# Side-chain variants of a minibinder against a bacterial protein-tyrosine-phosphatase

The target was a bacterial protein-tyrosine-phosphatase.

Target sequence: MLFLCTGNYYRSRFAEAYFRHLASERGLEWDADSSGLRPDPRNLGNLSVHTALECRRLSIAVDARPARVTSASDFRAASHVVAVKESEHRPLMRELFPDWEARVEYWEVHDLDIATPERTLAHLRTEVERLVERLESDGTSTSHP

Its site combined a loop, including Arg42, Asn43, Leu44, Asn46 and Leu47, with a helix bearing Val49, His50, Leu53, Arg56 and Arg57. Tyr9 and Leu112 lay on other target loops. The binder, a 94-residue helical protein, met this site mainly through its first and fourth helices.

Starting binder sequence: GLSNISKEELKKLVKKAYNLVDSGDYDEAKEDLREIARKIVGKGELDSPEAILETAEYLYDKIKKEVKDDEDFKHYGKFLKELMEVLAEVLKAQ

Backbone model:
Amino acid sequence: MLFLCTGNYYRSRFAEAYFRHLASERGLEWDADSSGLRPDPRNLGNLSVHTALECRRLSIAVDARPARVTSASDFRAASHVVAVKESEHRPLMRELFPDWEARVEYWEVHDLDIATPERTLAHLRTEVERLVERLESDGTSTSHP
Amino acid sequence: GLSNISKEELKKLVKKAYNLVDSGDYDEAKEDLREIARKIVGKGELDSPEAILETAEYLYDKIKKEVKDDEDFKHYGKFLKELMEVLAEVLKAQ
């Protein structure tokens, strides 16, 4: 499972952490990762304080690693790819990775420019929960040992 | 622009406050942010979520106005507001 946002600082980092937690809790054999289509070098540190606070509040682990730039190998390595905001990320996918634009699942999770952290993180929780439920109801993970 | 603090000093203080918030050291982060608020807008009372959020808006508006032609430095004003929003959430949960 690969989650994409623009920065790999906030939304995709939370989606990765929450998915990994839920998949483990439900015994699904899905791994998780995330990367950013255009990370901003002006972002302070490795992780949004909103993601860190939400993960701490939920008692879930999150990697404190730097943001990672999306590469073509990320798509080849992933069984499923989610970009968290179609109106933002489909144009970037068309520009940067045109061969993969139509092969990504898109959500519409707003960044801090439109939505509060509470609304964005609640929306991400809902979308990740629906994704995990869908993978579970398909009878098994696609990543069997 | 900002007569009581240099751009370099503000960058250092915001980065320190980020690291404290990221590690969950919210009381120490609040003390540092209170000092930043006193230097920039003459307000340092962060005793309620409402006071924190009001001060965060004043800080962001002042930095945005004083440095509107420096996109890098304006970005630190945005981070400062985000740090204060997290502290308001933490205080509200107490």
């Amino acid at each position: 499972m690969l989650f994409l946002c623009t920065g790999n600082y906030y939304r995709s980092r939370f989606a990765e952490a929450y998915f990994r937690h839920l998949a483990s809790e439900r015994g699904l054999e899905w791994d998780a990762d995330s990367s950013g289509l255009r990370p901003d070098p002006r972002n302070l540190g490795n992780l949004s304080v909103h993601t860190a606070l939400e993960c701490r509040r939920l008692s879930i682990a999150v990697d404190a690693r730097p943001a990672r730039v999306t590469s073509a190998s990320d798509f080849r390595a992933a069984s499923h790819v989610v970009a968290v905001k179609e109106s933002e990320h489909r144009p970037l996918m068309r520009e940067l990775f045109p061969d993969w634009e139509a092969r990504v699942e898109y959500w519409e999770v707003h960044d801090l420019d439109i939505a509060t952290p509470e609304r964005t993180l609640a929306h991400l929780r809902t979308e990740v929960e629906r994704l995990v439920e869908r993978l579970e109801s398909d009878g098994t993970s696609t990543s069997h040992p | 622009g900002l007569s009581n603090i240099s751009k370099e000093e503000l960058k250092k203080l915001v980065k320190k406050a980020y690291n404290l918030v990221d590690s969950g050291d919210y009381d120490e982060a609040k003390e540092d942010l209170r000092e930043i608020a006193r230097k920039i807008v003459g307000k340092g009372e962060l005793d309620s979520p409402e006071a924190i959020l009001e001060t965060a808006e004043y800080l962001y508006d002042k930095i945005k106005k004083e440095v509107k032609d420096d996109e890098d430095f304006k970005h630190y004003g945005k981070f400062l507001k985000e740090l204060m929003e997290v502290l308001a959430e933490v205080l509200k949960a107490q």

All structures and binding outcomes described here were computed, not measured. Each variant was made from the running best, initially the starting design, and compared with it.

## 1. Arginine in place of Tyr18

Binder Tyr18, in the first helix, hydrogen-bonded to the target backbone at Leu44 and Leu47 and lay against Leu44, Gly45 and Val49. With arginine, predicted binding was greatly reduced. No reliable pose emerged; a flexible cation probably substituted poorly for the ring on this partly nonpolar surface.

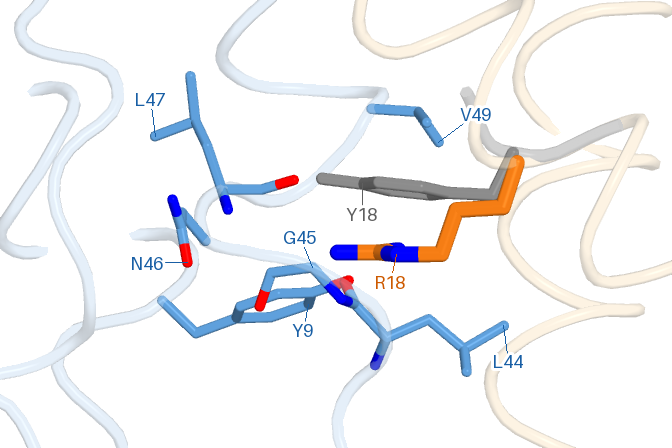
Arginine (orange) in place of Tyr18 (gray), overlaid on the earlier pose, with target residues including Leu44, Leu47 and Val49 in blue. The close-ups each come from a single predicted structure, whose polar contacts are dashed; the text counts only contacts that most of the models share.

## 2. Lysine in place of Asp22, arginine in place of Phe79

The backbone of binder Asp22 hydrogen-bonded to target Arg56, while binder Phe79, in the fourth helix, contacted target Tyr9, Arg42, Asn43 and Leu44. The variant ranked far lower and could not be placed confidently. Added positive charge near the target's arginines may have been unfavorable, although neither mutation was tested alone.

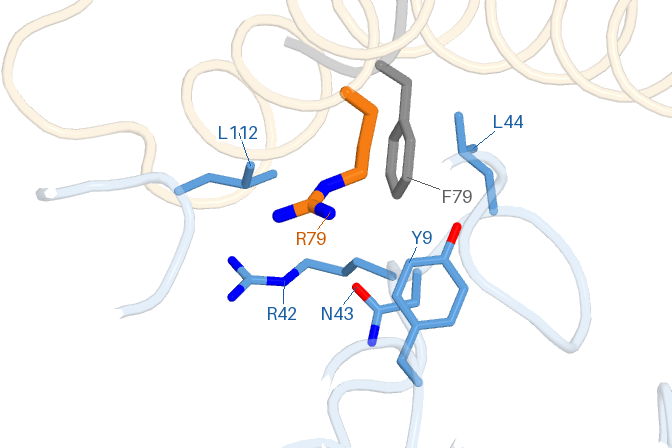
Arginine in place of Phe79, with target Tyr9, Arg42, Asn43 and Leu44.

## 3. Valine in place of Phe79

Valine replaced the binder ring that lay against target Tyr9 and the Arg42 loop. The calculation disfavored this mutation and left the pose uncertain. A short, β-branched side chain may not have reached the loop.

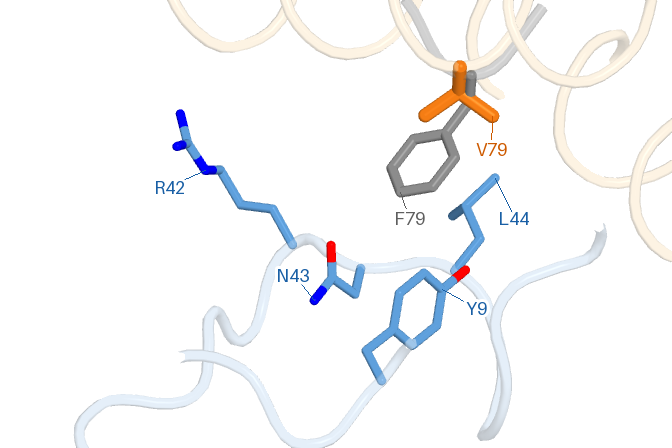
Valine in place of Phe79, with target Tyr9, Arg42, Asn43 and Leu44.

## 4. Threonine in place of Val86

Binder Val86, in the fourth helix, rested on target Val49, His50 and Leu53. The threonine variant was predicted to bind worse, with no dependable pose. Threonine resembles valine in shape, so its hydroxyl was probably unsuited to this largely hydrophobic patch.

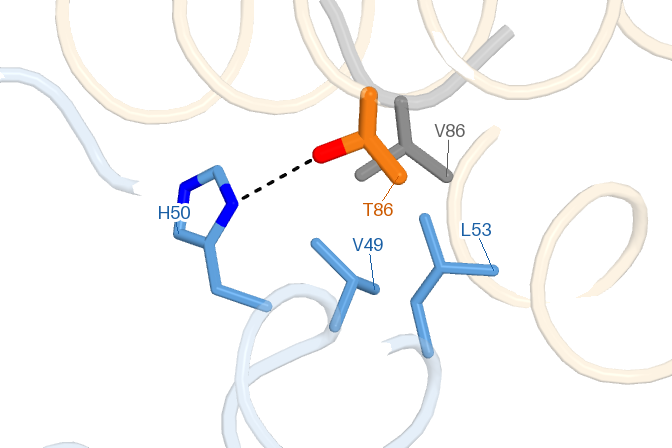
Threonine in place of Val86, with target Val49, His50 and Leu53.

## 5. Glutamate in place of Ser23

Binder Ser23, in the first helix, only grazed target Arg56. Predicted binding was essentially unchanged by glutamate. It made no persistent target contact, suggesting that a nearby opposite charge was not enough to secure a salt bridge.

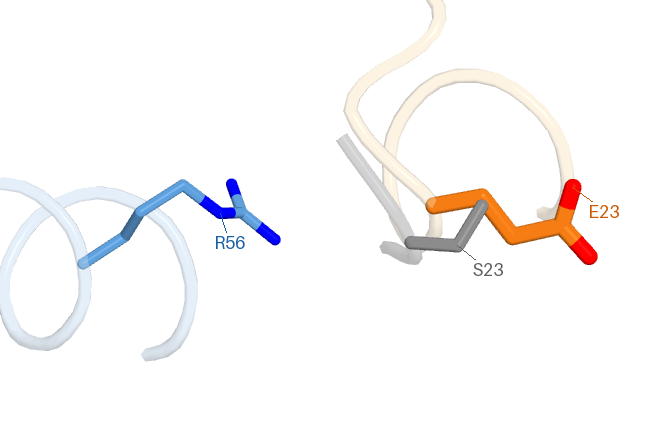
Glutamate in place of Ser23, with target Arg56.

## 6. Glutamate in place of Asp22

This mutation lengthened binder Asp22, whose backbone bonded to target Arg56, by one methylene. The variant ranked higher and became the running best. That bond persisted, while binder His75 gained a hydrogen bond to the target Arg42 backbone and binder Asp72 lost contact with Arg42. These distant shifts did not clearly explain the gain.

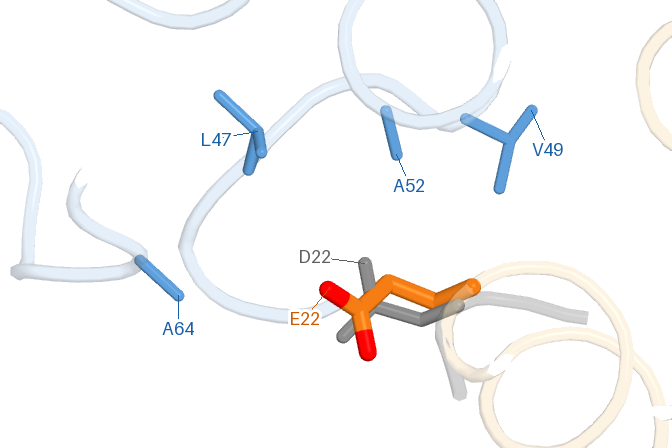
Glutamate in place of Asp22, with target Leu47, Val49 and Ala52.

## 7. Glutamate in place of Asn19

Binder Asn19, in the first helix, had no lasting target contact. The variant ranked about level and was not retained. Glutamate likewise found no partner, which may explain the indifference, although binder Glu22 gained hydrogen bonds to the target backbone at Asn46 and Leu47.

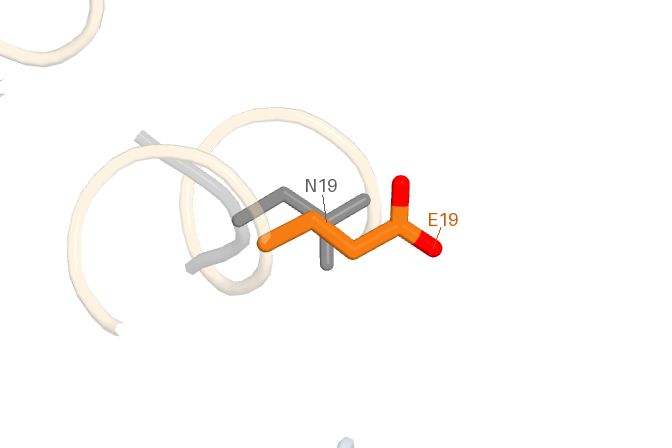
Glutamate in place of Asn19, with no target residue near enough to draw.

## 8. Lysine in place of Ser23, alanine in place of Leu83

Binder Ser23 brushed target Arg56, and binder Leu83, in the fourth helix, pressed on target Val49. Predicted binding improved greatly, and both mutations were carried forward. The Lys23 backbone hydrogen-bonded to Arg56, whereas Ala83 scarcely reached Val49. Binder Tyr18 traded contacts with target Gly45 and Leu47 for one with Tyr9, and binder Glu22 bonded to the target Asn46 backbone. Less bulk at position 83 may have let the interface settle, but that mutation was not isolated.

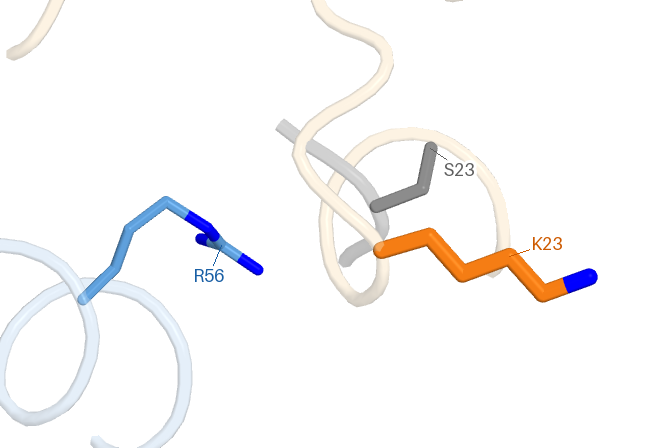
Lysine in place of Ser23, with target Arg56.

## 9. Leucine in place of Tyr18, threonine in place of Glu85

Binder Tyr18 now contacted target Tyr9, Leu44 and Val49, hydrogen-bonding to Tyr9 and the Val49 backbone; binder Glu85 skimmed target His50. The variant was expected to be a much weaker binder. Leu18 still met Leu44 and Val49 but made neither hydrogen bond, a plausible cause. Thr85 had no stable contact, and binder Tyr26 lost its bond to target Arg56.

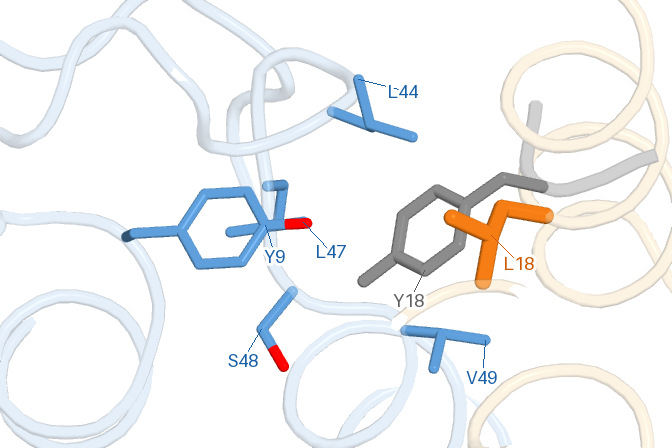
Leucine in place of Tyr18, with target Tyr9, Leu44 and Val49.

## 10. Leucine in place of Tyr76, aspartate in place of Glu82

In the binder's fourth helix, Tyr76 lay on target Leu44, and Glu82 lightly touched target Val49, His50 and Leu112. The calculation showed no clear preference, so the running best stood. Both replacements made only marginal contact with the same partners, suggesting that these positions were peripheral.

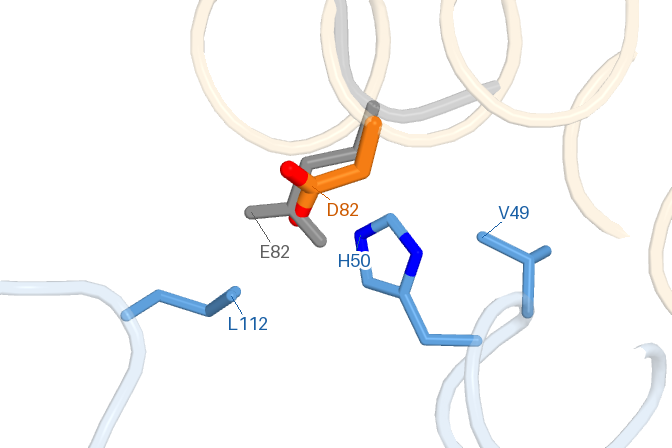
Aspartate in place of Glu82, with target Val49, His50 and Leu112.

## 11. Leucine in place of Tyr18

Binder Tyr18, the partner of target Tyr9, Leu44 and Val49, was replaced with Glu85 left intact. This variant ranked far lower. Leucine again kept only the nonpolar contacts with Leu44 and Val49. This mutation alone sufficed for a large predicted loss, probably by removing the ring and its hydrogen bonds.

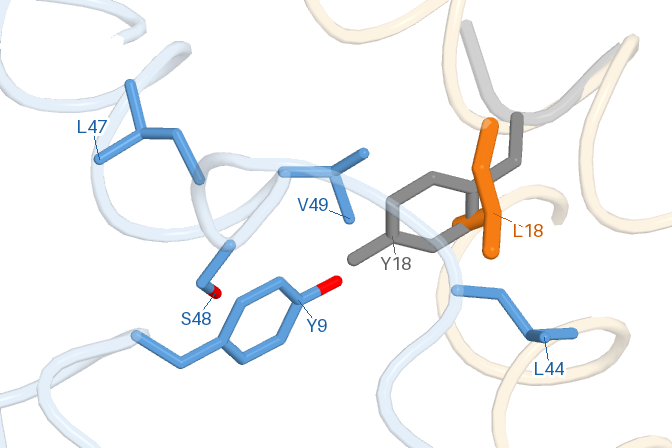
Leucine in place of Tyr18, with target Tyr9, Leu44, Ser48 and Val49.

## 12. Alanine in place of Val86

Alanine shortened the binder side chain that spanned target Val49, His50 and Leu53. Predicted binding was reduced. Ala86 reached only Val49, and binder Glu89 lost its salt bridge to target Arg57. Although binder Val90 gained contact with Leu53, the patch was probably underfilled.

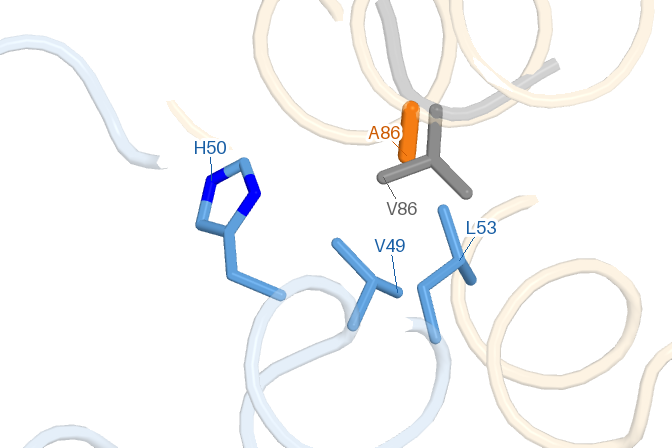
Alanine in place of Val86, with target Val49, His50 and Leu53.

## 13. Leucine in place of both Val14 and Tyr26

Binder Val14 grazed target Leu44, and binder Tyr26, in the second helix, hydrogen-bonded to target Arg56. The pair was strongly disfavored by the calculation and gave no trustworthy pose. Crowding at position 14 or loss of the tyrosine hydroxyl could have been responsible.

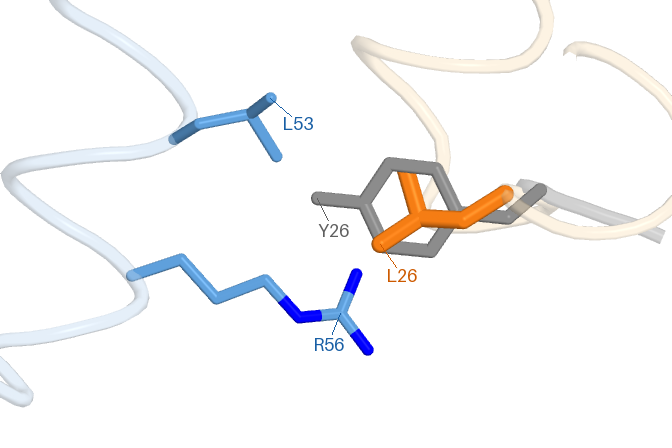
Leucine in place of Tyr26, with target Leu53 and Arg56.

## 14. Isoleucine in place of Tyr18

Isoleucine replaced the binder tyrosine that bonded to target Tyr9 and the Val49 backbone. The variant was predicted to bind worse. Ile18 contacted only target Leu44, again suggesting that hydrophobicity alone could not replace tyrosine.

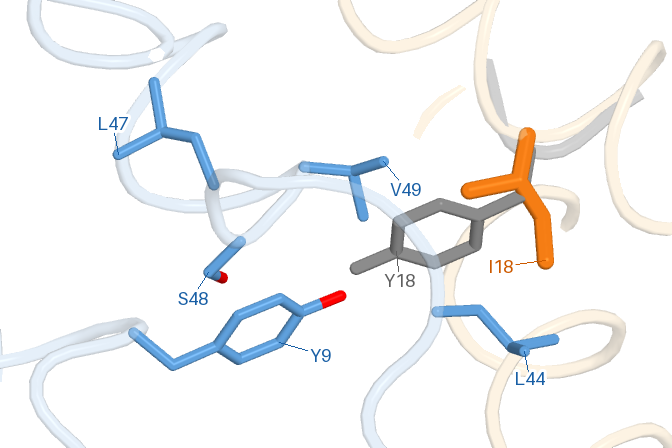
Isoleucine in place of Tyr18, with target Tyr9, Leu44 and Val49.

## 15. Phenylalanine in place of Glu82

Binder Glu82 made glancing contacts with target Val49, His50 and Leu112. Predicted binding stayed about the same with phenylalanine, which was not kept. The ring settled against His50 and Leu112, but extra contact there apparently added little.

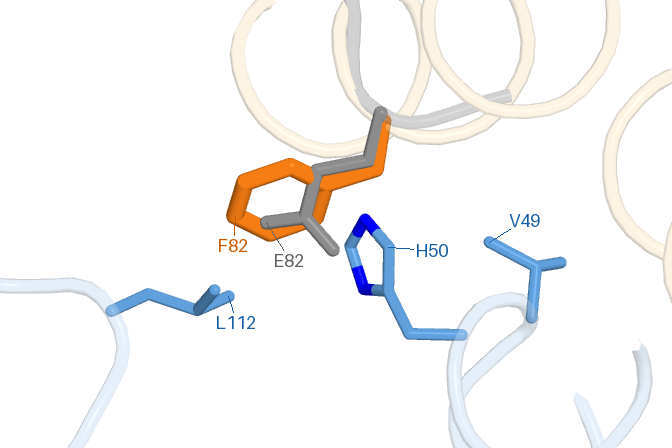
Phenylalanine in place of Glu82, with target Val49, His50 and Leu112.

## 16. Aspartate in place of Lys23

This mutation reversed the charge of binder Lys23, whose backbone bonded to target Arg56. The variant ranked alongside the running best and did not replace it. Asp23 kept the bond, presumably because a main-chain interaction depends little on side-chain charge.

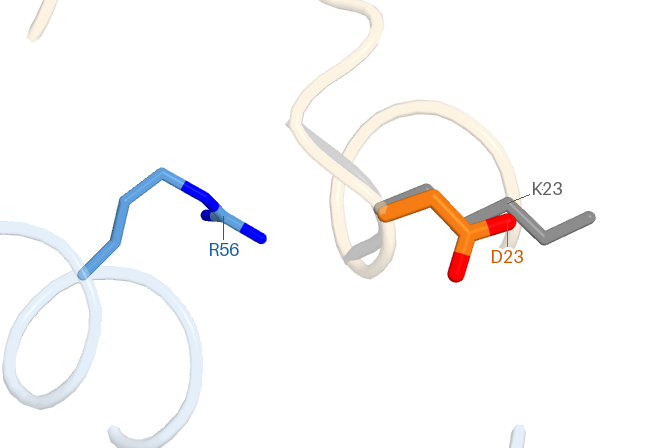
Aspartate in place of Lys23, with target Arg56.

## 17. Leucine in place of Phe79

Binder Phe79 now lay against target Tyr9, Asn43 and Leu44. The leucine variant was expected to be a stronger binder and became the running best. Leu79 retained Asn43 and Leu44, while binder Glu22 gained a hydrogen bond to target Asn46 and binder Asp72 met target Arg42. Longer than valine but smaller than phenylalanine, leucine may have fitted the loop best.

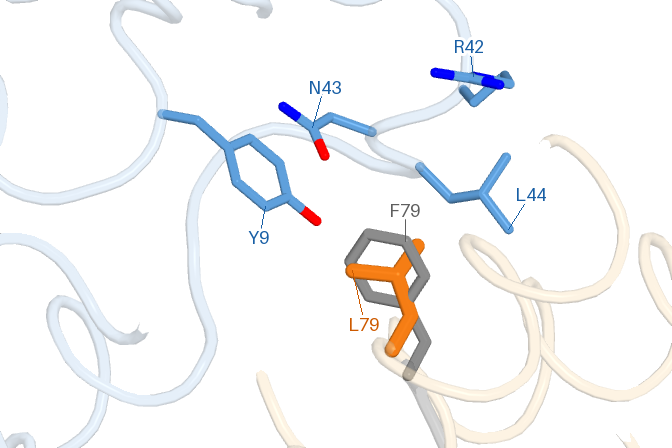
Leucine in place of Phe79, with target Tyr9, Arg42, Asn43 and Leu44.

## 18. Glutamate in place of Lys23, tyrosine in place of Glu71

The backbones of binder Lys23 and Glu71 hydrogen-bonded to target Arg56 and Arg42, respectively. Predicted binding was sharply reduced, and both bonds gave way to slight contacts. Earlier tolerance of acidic residues at position 23 pointed toward Tyr71 as the cause, but it was not tested separately.

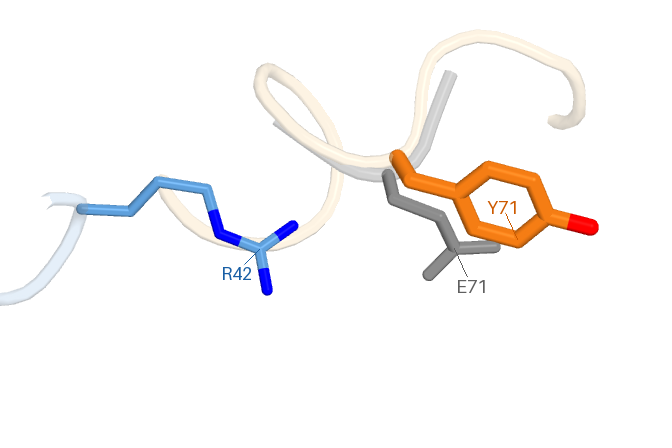
Tyrosine in place of Glu71, with target Arg42.

## The overall best design and the target's preferences

Variant 17 was the overall best and ranked far above the start, carrying Glu22, Lys23, Leu79 and Ala83.

Final binder sequence: GLSNISKEELKKLVKKAYNLVEKGDYDEAKEDLREIARKIVGKGELDSPEAILETAEYLYDKIKKEVKDDEDFKHYGKLLKEAMEVLAEVLKAQ

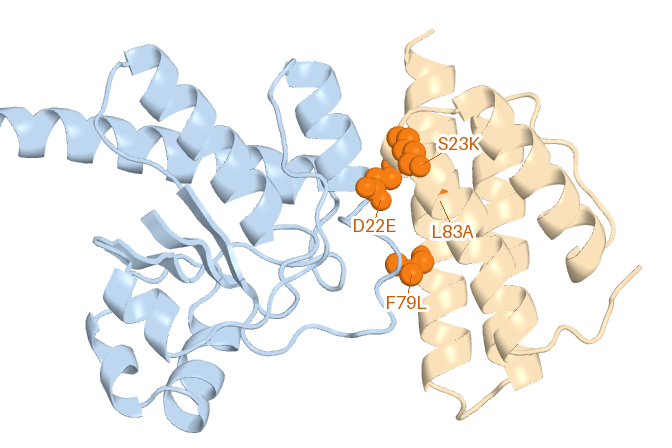
The final complex, with the target pale blue, the binder pale orange and side chains differing from the start as orange spheres.

The predictions favored tyrosine at binder position 18, hydrogen-bonded to target Tyr9 and the Val49 backbone. They also favored nonpolar side chains of the proper size: valine at 86 on the target helix and leucine at 79 against the target loop. Glutamate was preferred to aspartate at 22, and alanine at 83 was favored together with the change at 23.

Around this core, binder Tyr26 and the backbone at 22 and 23 engaged target Arg56, while binder Asp72 and Glu89 formed salt bridges with target Arg42 and Arg57. The individual value of these contacts remained untested. Binder positions 19, 23, 76 and 82 tolerated substitution.

The calculations disfavored aliphatic or cationic residues at 18, alanine or threonine at 86, and valine at 79. They also argued against three pairs: positive charges at 22 and 79, leucines at 14 and 26, and glutamate at 23 with tyrosine at 71.